The target was a DHHA1 domain protein from Faecalibacterium duncaniae. Its binding site comprised an exposed strand near the N terminus, a neighbouring strand and a flanking helix.

Target sequence: MEASFVAVQVGSGVNISARSLGAVNVQVIMESLGGGGHQTMAAAQLKHITPEAARARIQTAIDQYRESQKKPLSKNEPESRKKEKQG

The starting design, a 93-residue minibinder, laid its first helix across these strands and ran a strand of its own beside them.

Starting sequence: QRRRRAFEIDYLRALRDAFEQALRQARPDDDDDDRASFRYAIRRALRLIDRVLAAADDDDDDDDDADLRAALSALAALLSSRYFFTIRRVRLQ

Modelled complex:
Amino acid sequence: MEASFVAVQVGSGVNISARSLGAVNVQVIMESLGGGGHQTMAAAQLKHITPEAARARIQTAIDQYRESQKKPLSKNEPESRKKEKQG
Amino acid sequence: QRRRRAFEIDYLRALRDAFEQALRQARPDDDDDDRASFRYAIRRALRLIDRVLAAADDDDDDDDDADLRAALSALAALLSSRYFFTIRRVRLQ
């Protein structure tokens, strides 16, 4: 399943636009970056961020989405996220 | 074939969204050469994307693949510039 994320540096920040053909819910991914939209079309803005940090934020959001979309074959992810909240 | 073209067109739409957003949020500092060049490069890219998307509306296989490849090549050249940072294509497999 494929989605496109396009990031453009604007001033001291980064604008992100995301689209998918439907199988990837880009709304969830962009909401984790502070943006929003719809399942096939969403966007986010990262303010006052370096290009390297913005890339890392985007990659982390995508990786988290991938983990959340895995079938529960291993079941070793959901609960650990809640514990990290303590730190 | 047809699915690959659909994905590439959707990528162009994502690129258009990002570029339009960037123009809306560009600083109103028109005397800055970097910002004027940035806005100019984005407007050039938007014109290319609009041409390709208009041709794709026919859903005709005449020269649409050649036009799509030409637009993607021109965009790759623009995306090599210092104005753009991250393009990401995500596969979940």

All structures and effects described here came from computation, and none from experiment. Each step mutated the binder and compared the result with the running best.

## Step 1: Positions 13 and 18

Arg13 to Asp and Ala18 to Tyr changed first-helix residues that lay against target Arg19 and Val6, respectively. The variant underperformed in silico, with no reliable pose. Tyrosine may have been too large for the alanine's space, but either mutation could have been responsible.

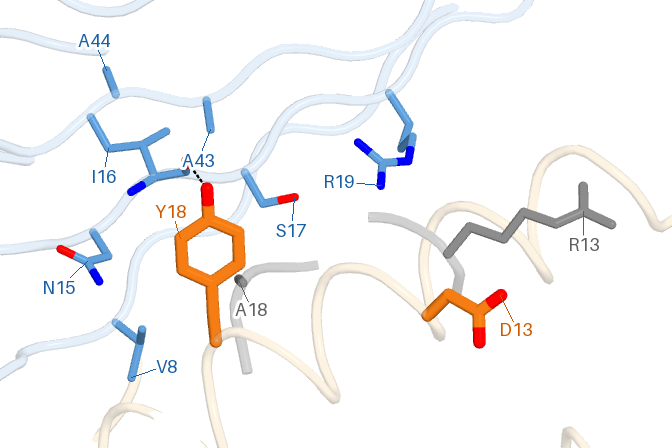
Ala18 to Tyr and Arg13 to Asp near target Val8, Ser17 and Arg19, with old side chains gray, new ones orange and target residues blue. Dashes in these pictures mark polar contacts in a single prediction; a bond that most other predictions lack is treated as absent in the text.

## Step 2: Position 84

Phe84 to Met replaced a strand residue resting on target Val8. This design came out far ahead in the prediction and became the running best. Met84 still met Val8, while binder Arg89 took over from Val90 against target Ile62. A flexible, greasy side chain may have let the strand settle better than a rigid ring did.

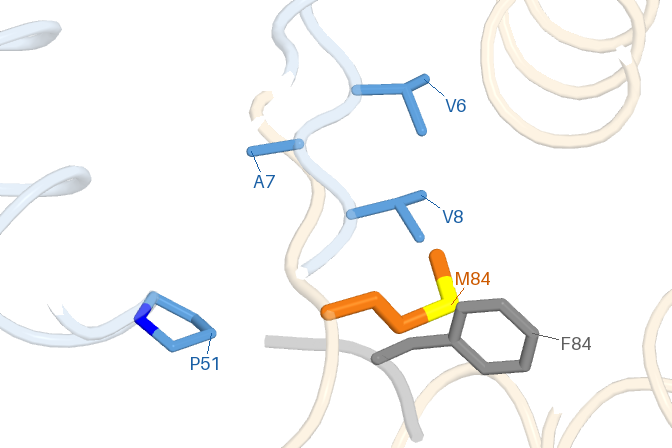
Phe84 to Met beside target Val6, Ala7 and Val8.

## Step 3: Positions 13 and 89

Arg13 to Asn altered a neighbour of target Arg19. With it came Arg89 to Glu, at a residue that touched target Ile62 and hydrogen-bonded to Ala3 through the backbone. The pair was expected to give a much weaker binder. No dependable pose emerged, leaving the cause open.

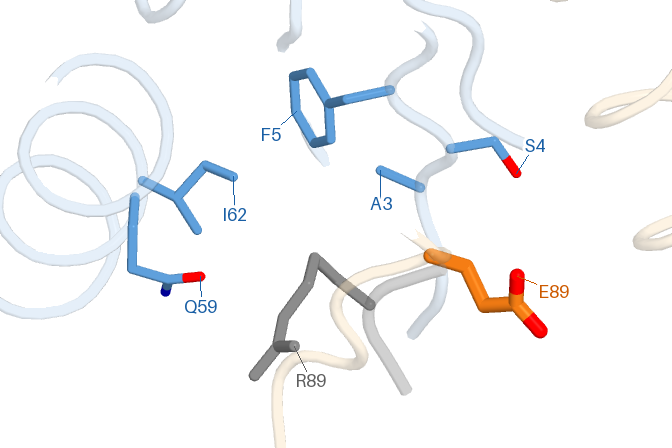
Arg89 to Glu near target Ala3, Phe5 and Ile62.

## Step 4: Position 88

Arg88 to Gly removed a strand side chain that only grazed target Ala3. The variant fell far behind in the prediction and could not be placed with confidence. So light a contact hardly explained this; glycine's flexibility probably destabilized the strand.

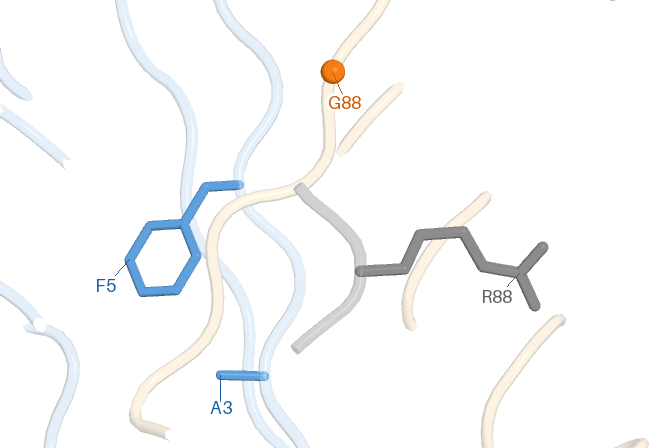
Arg88 to Gly, overlaid on the earlier design's pose, near target Ala3 and Phe5.

## Step 5: Positions 7 and 10

Phe7 to Tyr and Asp10 to Ala changed helix residues touching the target, the former at Glu2 and the latter at Arg19 and Leu21. Binding was predicted to be much weaker. The pose shifted, both new side chains merely brushed the target, and binder Ala22 and Phe38 left Val8. Losing the acid beside Arg19 was a plausible cause, though not an isolated one.

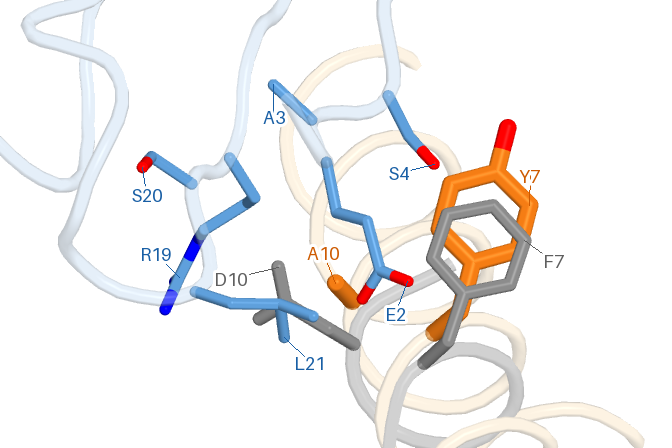
Phe7 to Tyr and Asp10 to Ala near target Glu2, Arg19 and Leu21.

## Step 6: Positions 10 and 17

Asp10 to Asn and Asp17 to Glu modified two acids at target Arg19: Asp10 lay against it and Leu21, and Asp17 formed a salt bridge with it. The variant underperformed badly in silico. Asn10 hydrogen-bonded to the Arg19 backbone, but Glu17 moved onto target Ser17 and the salt bridge disappeared. Together, the mutations likely left Arg19 short of negative partners.

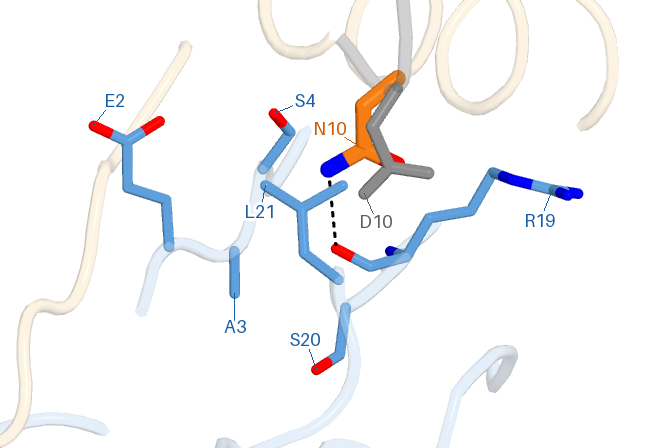
Asp10 to Asn beside target Arg19, Ser20 and Leu21.

## Step 7: Positions 7 and 89

Phe7 to Tyr, at the contact with target Glu2, was now combined with Arg89 to Val, at the contacts with target Ala3 and Ile62. This design outperformed the running best in silico and replaced it. Tyr7 lay on target Met1 and Leu21. Val89 touched Phe5 and Ile62 and extended the backbone pairing to Glu2. Valine favors strands and plausibly suited this hydrophobic patch, although the credit belonged to the pair.

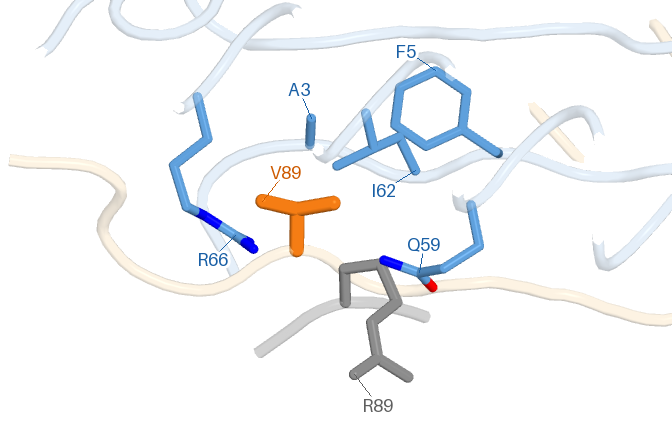
Arg89 to Val among target Ala3, Phe5 and Ile62.

## Step 8: Position 89

Val89 to Ile enlarged the side chain on target Phe5 and Ile62. The prediction was essentially unchanged, and valine stayed. Ile89 also reached target Val24, but binder Leu92 lost Val24 and Tyr65, so the gain and loss may have cancelled.

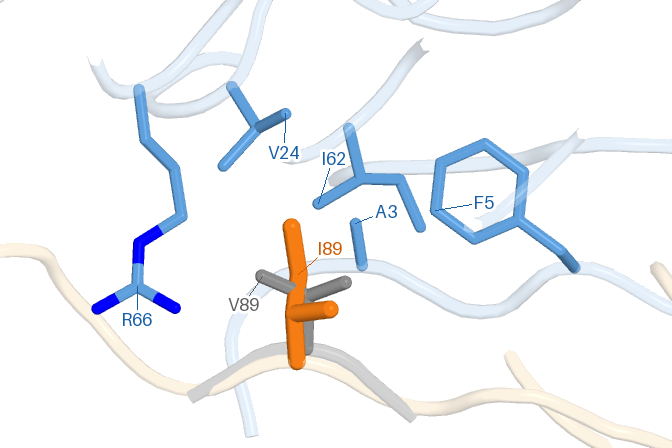
Val89 to Ile among target Phe5, Val24 and Ile62.

## Step 9: Positions 11 and 83

Tyr11 to Gln and Tyr83 to Val removed two aromatic rings. Tyr11 had rested on target Ser4, while Tyr83 lay against target Gln9 and paired with its backbone. The result was expected to bind far more weakly and had no trustworthy pose. Either ring may have helped to seat the binder.

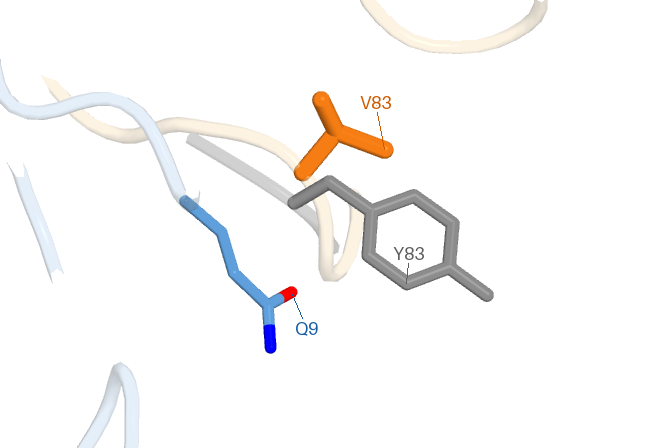
Tyr83 to Val beside target Gln9.

## Step 10: Position 10

Asp10 to Glu lengthened an acid that touched target Arg19 and Leu21 and hydrogen-bonded to the Ser20 backbone. The variant drew level in silico and was not kept. Glu10 exchanged that hydrogen bond for a salt bridge with Arg19, suggesting that either acid could serve.

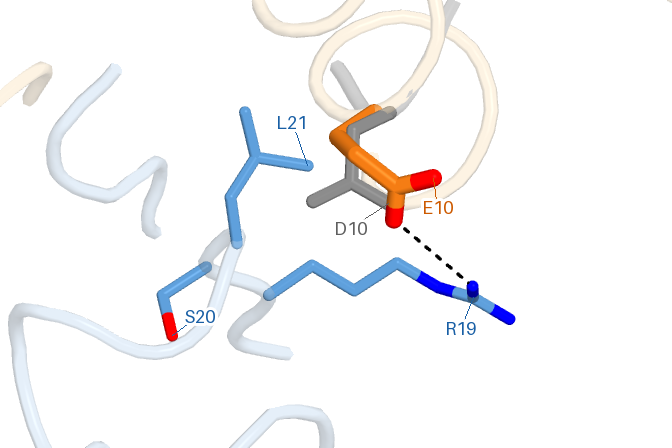
Asp10 to Glu beside target Arg19, Ser20 and Leu21.

## Step 11: Positions 89 and 93

Val89 to Phe put a ring where valine met target Phe5 and Ile62, and Gln93 to Asn changed a terminal residue with no lasting contact. The design came out behind in the prediction. Phe89 reached target Val24 and Tyr65 but lost Phe5 and the backbone bond to Glu2; Asn93 stayed clear. The ring was perhaps too bulky, though it was not tested alone.

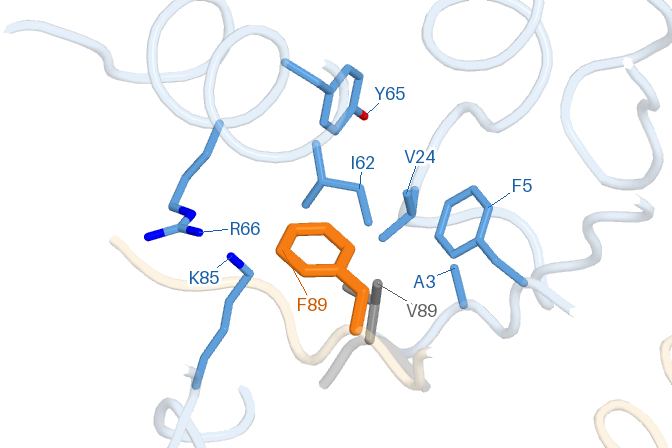
Val89 to Phe among target Phe5, Val24, Ile62 and Tyr65.

## Step 12: Positions 90 and 92

Val90 to Pro and Leu92 to Asn altered the binder's tail. Val90 had skimmed target Met1 and Glu2, whereas Leu92 lay on Val24, Tyr65 and Arg66. The variant was predicted to bind more tightly and became the running best. Pro90 settled against Met1 and Arg66, while Asn92 only brushed Arg66. Proline may have stiffened the tail enough to outweigh the lost leucine contacts, but the two effects were not separated.

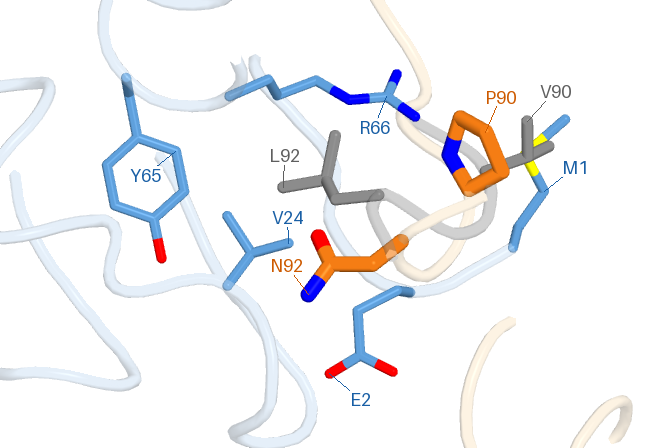
Leu92 to Asn and Val90 to Pro near target Met1, Val24, Tyr65 and Arg66.

## Step 13: Positions 7 and 90

Tyr7 to Phe and Pro90 to Val restored two original residues. Tyr7 had covered target Met1, Glu2 and Ala3 and hydrogen-bonded to Ser4; Pro90 had touched Met1 and Arg66. The double reversion was expected to be a far weaker binder. Both residues stayed near Met1, but the Ser4 bond vanished. The hydroxyl, the proline's rigidity or both probably mattered.

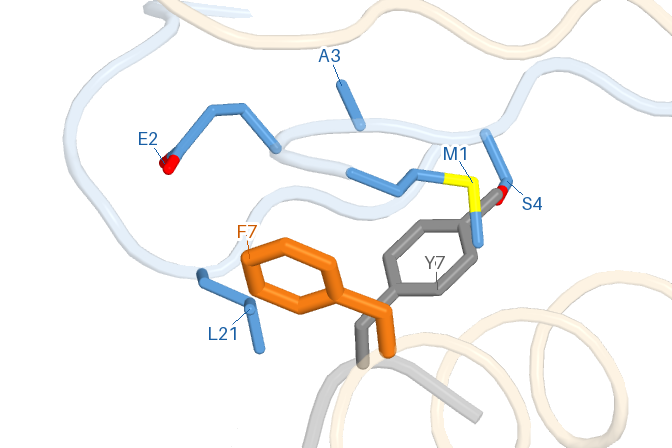
Tyr7 to Phe near target Met1, Glu2, Ser4 and Leu21.

## Step 14: Positions 36 and 86

Ala36 to Arg changed a second-helix residue without steady target contact, and Thr86 to Val a strand residue on target Val6. Predicted binding hardly moved, and neither was retained. Arg36 found no partner, and Val86, shaped much like threonine, kept the Val6 contact.

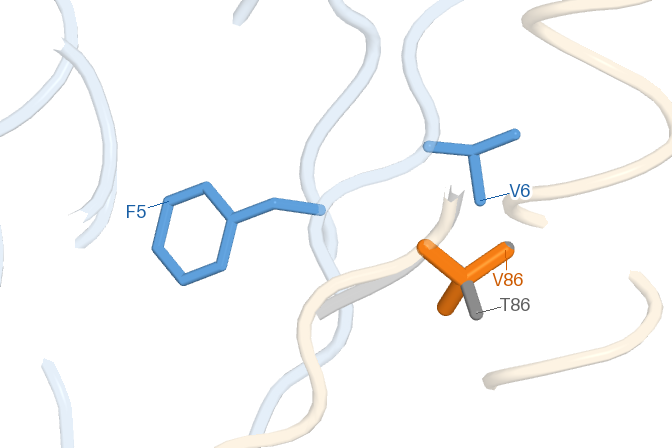
Thr86 to Val beside target Phe5 and Val6.

## Step 15: Position 13

Arg13 to Gln removed a positive charge lying against the likewise positive target Arg19. The variant underperformed by a wide margin in silico. Gln13 hydrogen-bonded to Arg19, but binder Asp10 lost its hold on Arg19 and Ser20. Arg13 may have positioned the nearby acids, a role worth more than relief from repulsion.

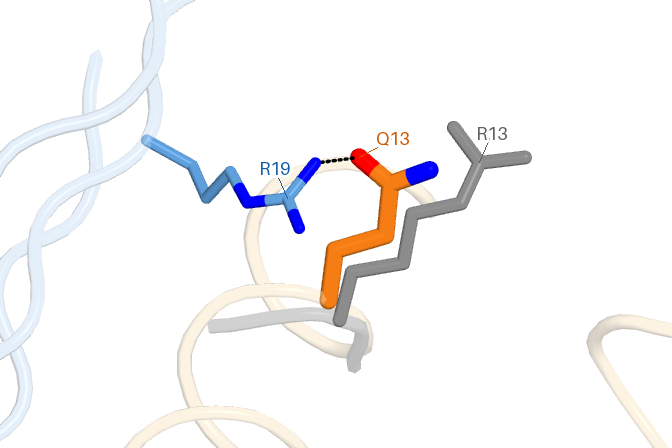
Arg13 to Gln beside target Arg19.

## Step 16: Position 42

Ile42 to Leu swapped a second-helix residue that scarcely reached target Val8. The two designs were about equal in the prediction, so isoleucine remained. Leu42 made no persistent target contact, suggesting that this marginal touch contributed little.

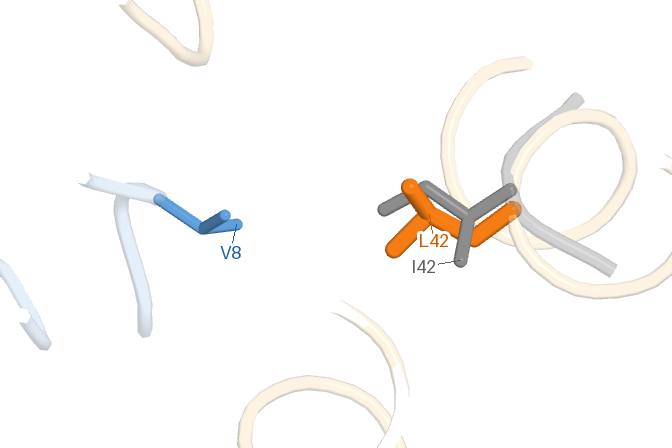
Ile42 to Leu near target Val8.

## Step 17: Position 49

Ile49 to Ala shortened a second-helix residue that had no stable contact with the target. The design was predicted to bind much more weakly. Ala49 also stayed off the target, yet binder Asp10 lost target Ser20 and Leu21, and Ala18 lost its backbone bond to Ser17. Ile49 probably supported the first helix from within the binder.

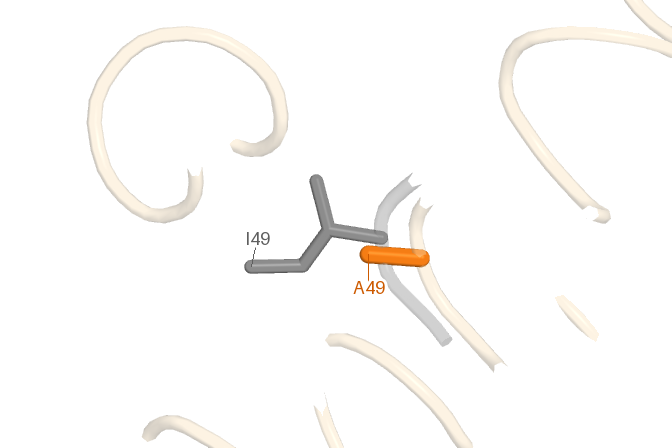
Ile49 to Ala, with no target residue close enough to be drawn.

## Step 18: Position 84

Met84 to Gln placed a polar side chain of similar length at the contact with target Val8. It came out behind in the prediction. Gln84 still touched Val8, but binder Thr86 left target Val6. With phenylalanine also trailing methionine, the position seemed to need both flexibility and hydrophobicity.

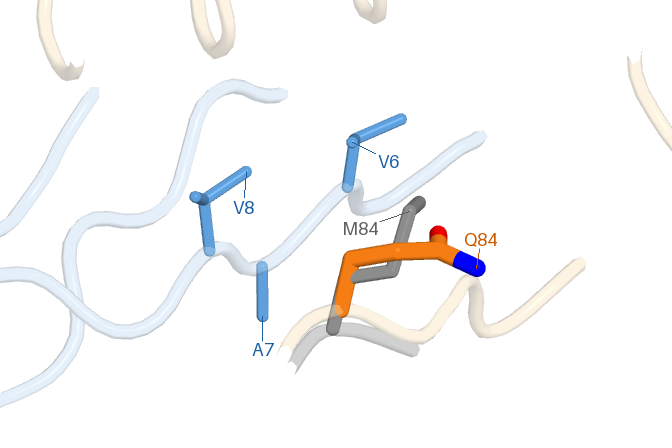
Met84 to Gln beside target Val6, Ala7 and Val8.

## Step 19: Positions 15 and 86

Leu15 to Phe and Thr86 to Val changed two residues flanking target Val6. The variant neither gained nor lost appreciably in silico and was set aside. Both new side chains still met Val6, so the added hydrophobic bulk apparently offered no net benefit.

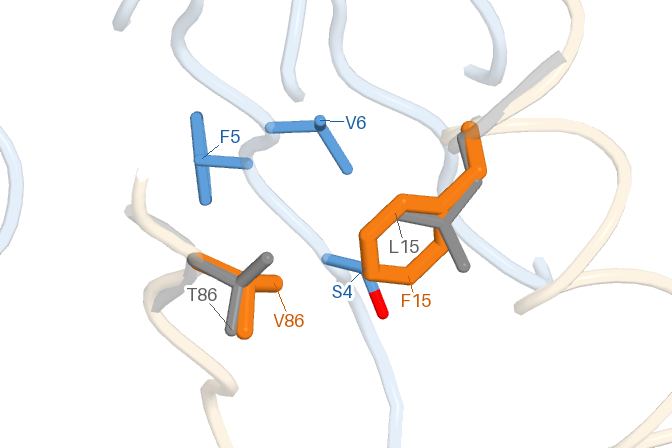
Thr86 to Val and Leu15 to Phe near target Ser4, Phe5 and Val6.

## The resulting design

The best design overall came from step 12 and carried Phe7 to Tyr, Phe84 to Met, Arg89 to Val, Val90 to Pro and Leu92 to Asn. It far outperformed the start in silico, with a confidently modelled interface.

Final sequence: QRRRRAYEIDYLRALRDAFEQALRQARPDDDDDDRASFRYAIRRALRLIDRVLAAADDDDDDDDDADLRAALSALAALLSSRYMFTIRVPRNQ

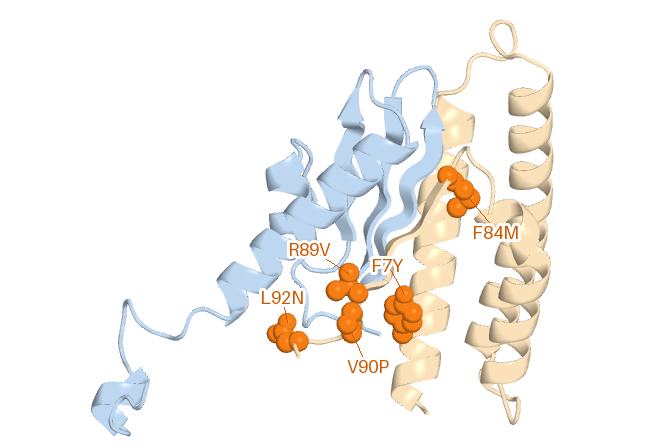
The final complex, with the target pale blue, the binder pale orange and side chains differing from the start as orange spheres.

The predictions favored a binder strand paired with the target's exposed edge, through backbone bonds from binder residues 83, 85, 87 and 89. Along it, they favored flexible, hydrophobic Met84 on target Val8, and valine or isoleucine at 89 against target Phe5 and Ile62. Binder Phe85 and Ile87 covered the target helix, though neither was varied.

On the first helix, the favored designs covered target Val6 and Val8 with nonpolar residues and met target Arg19 with an acid at 10, Asp17 and Arg13. Tyr7 and Pro90 near the target's N terminus were also favored, each tested only alongside another mutation.

The predictions argued against glycine at binder position 88, glutamine at 13 or 84, and trimming Ile49 to alanine. Less certainly, since the mutations came in pairs, they disfavored bulky rings at 18 or 89, a neutral residue at 10, and removing the tyrosines at 11 and 83.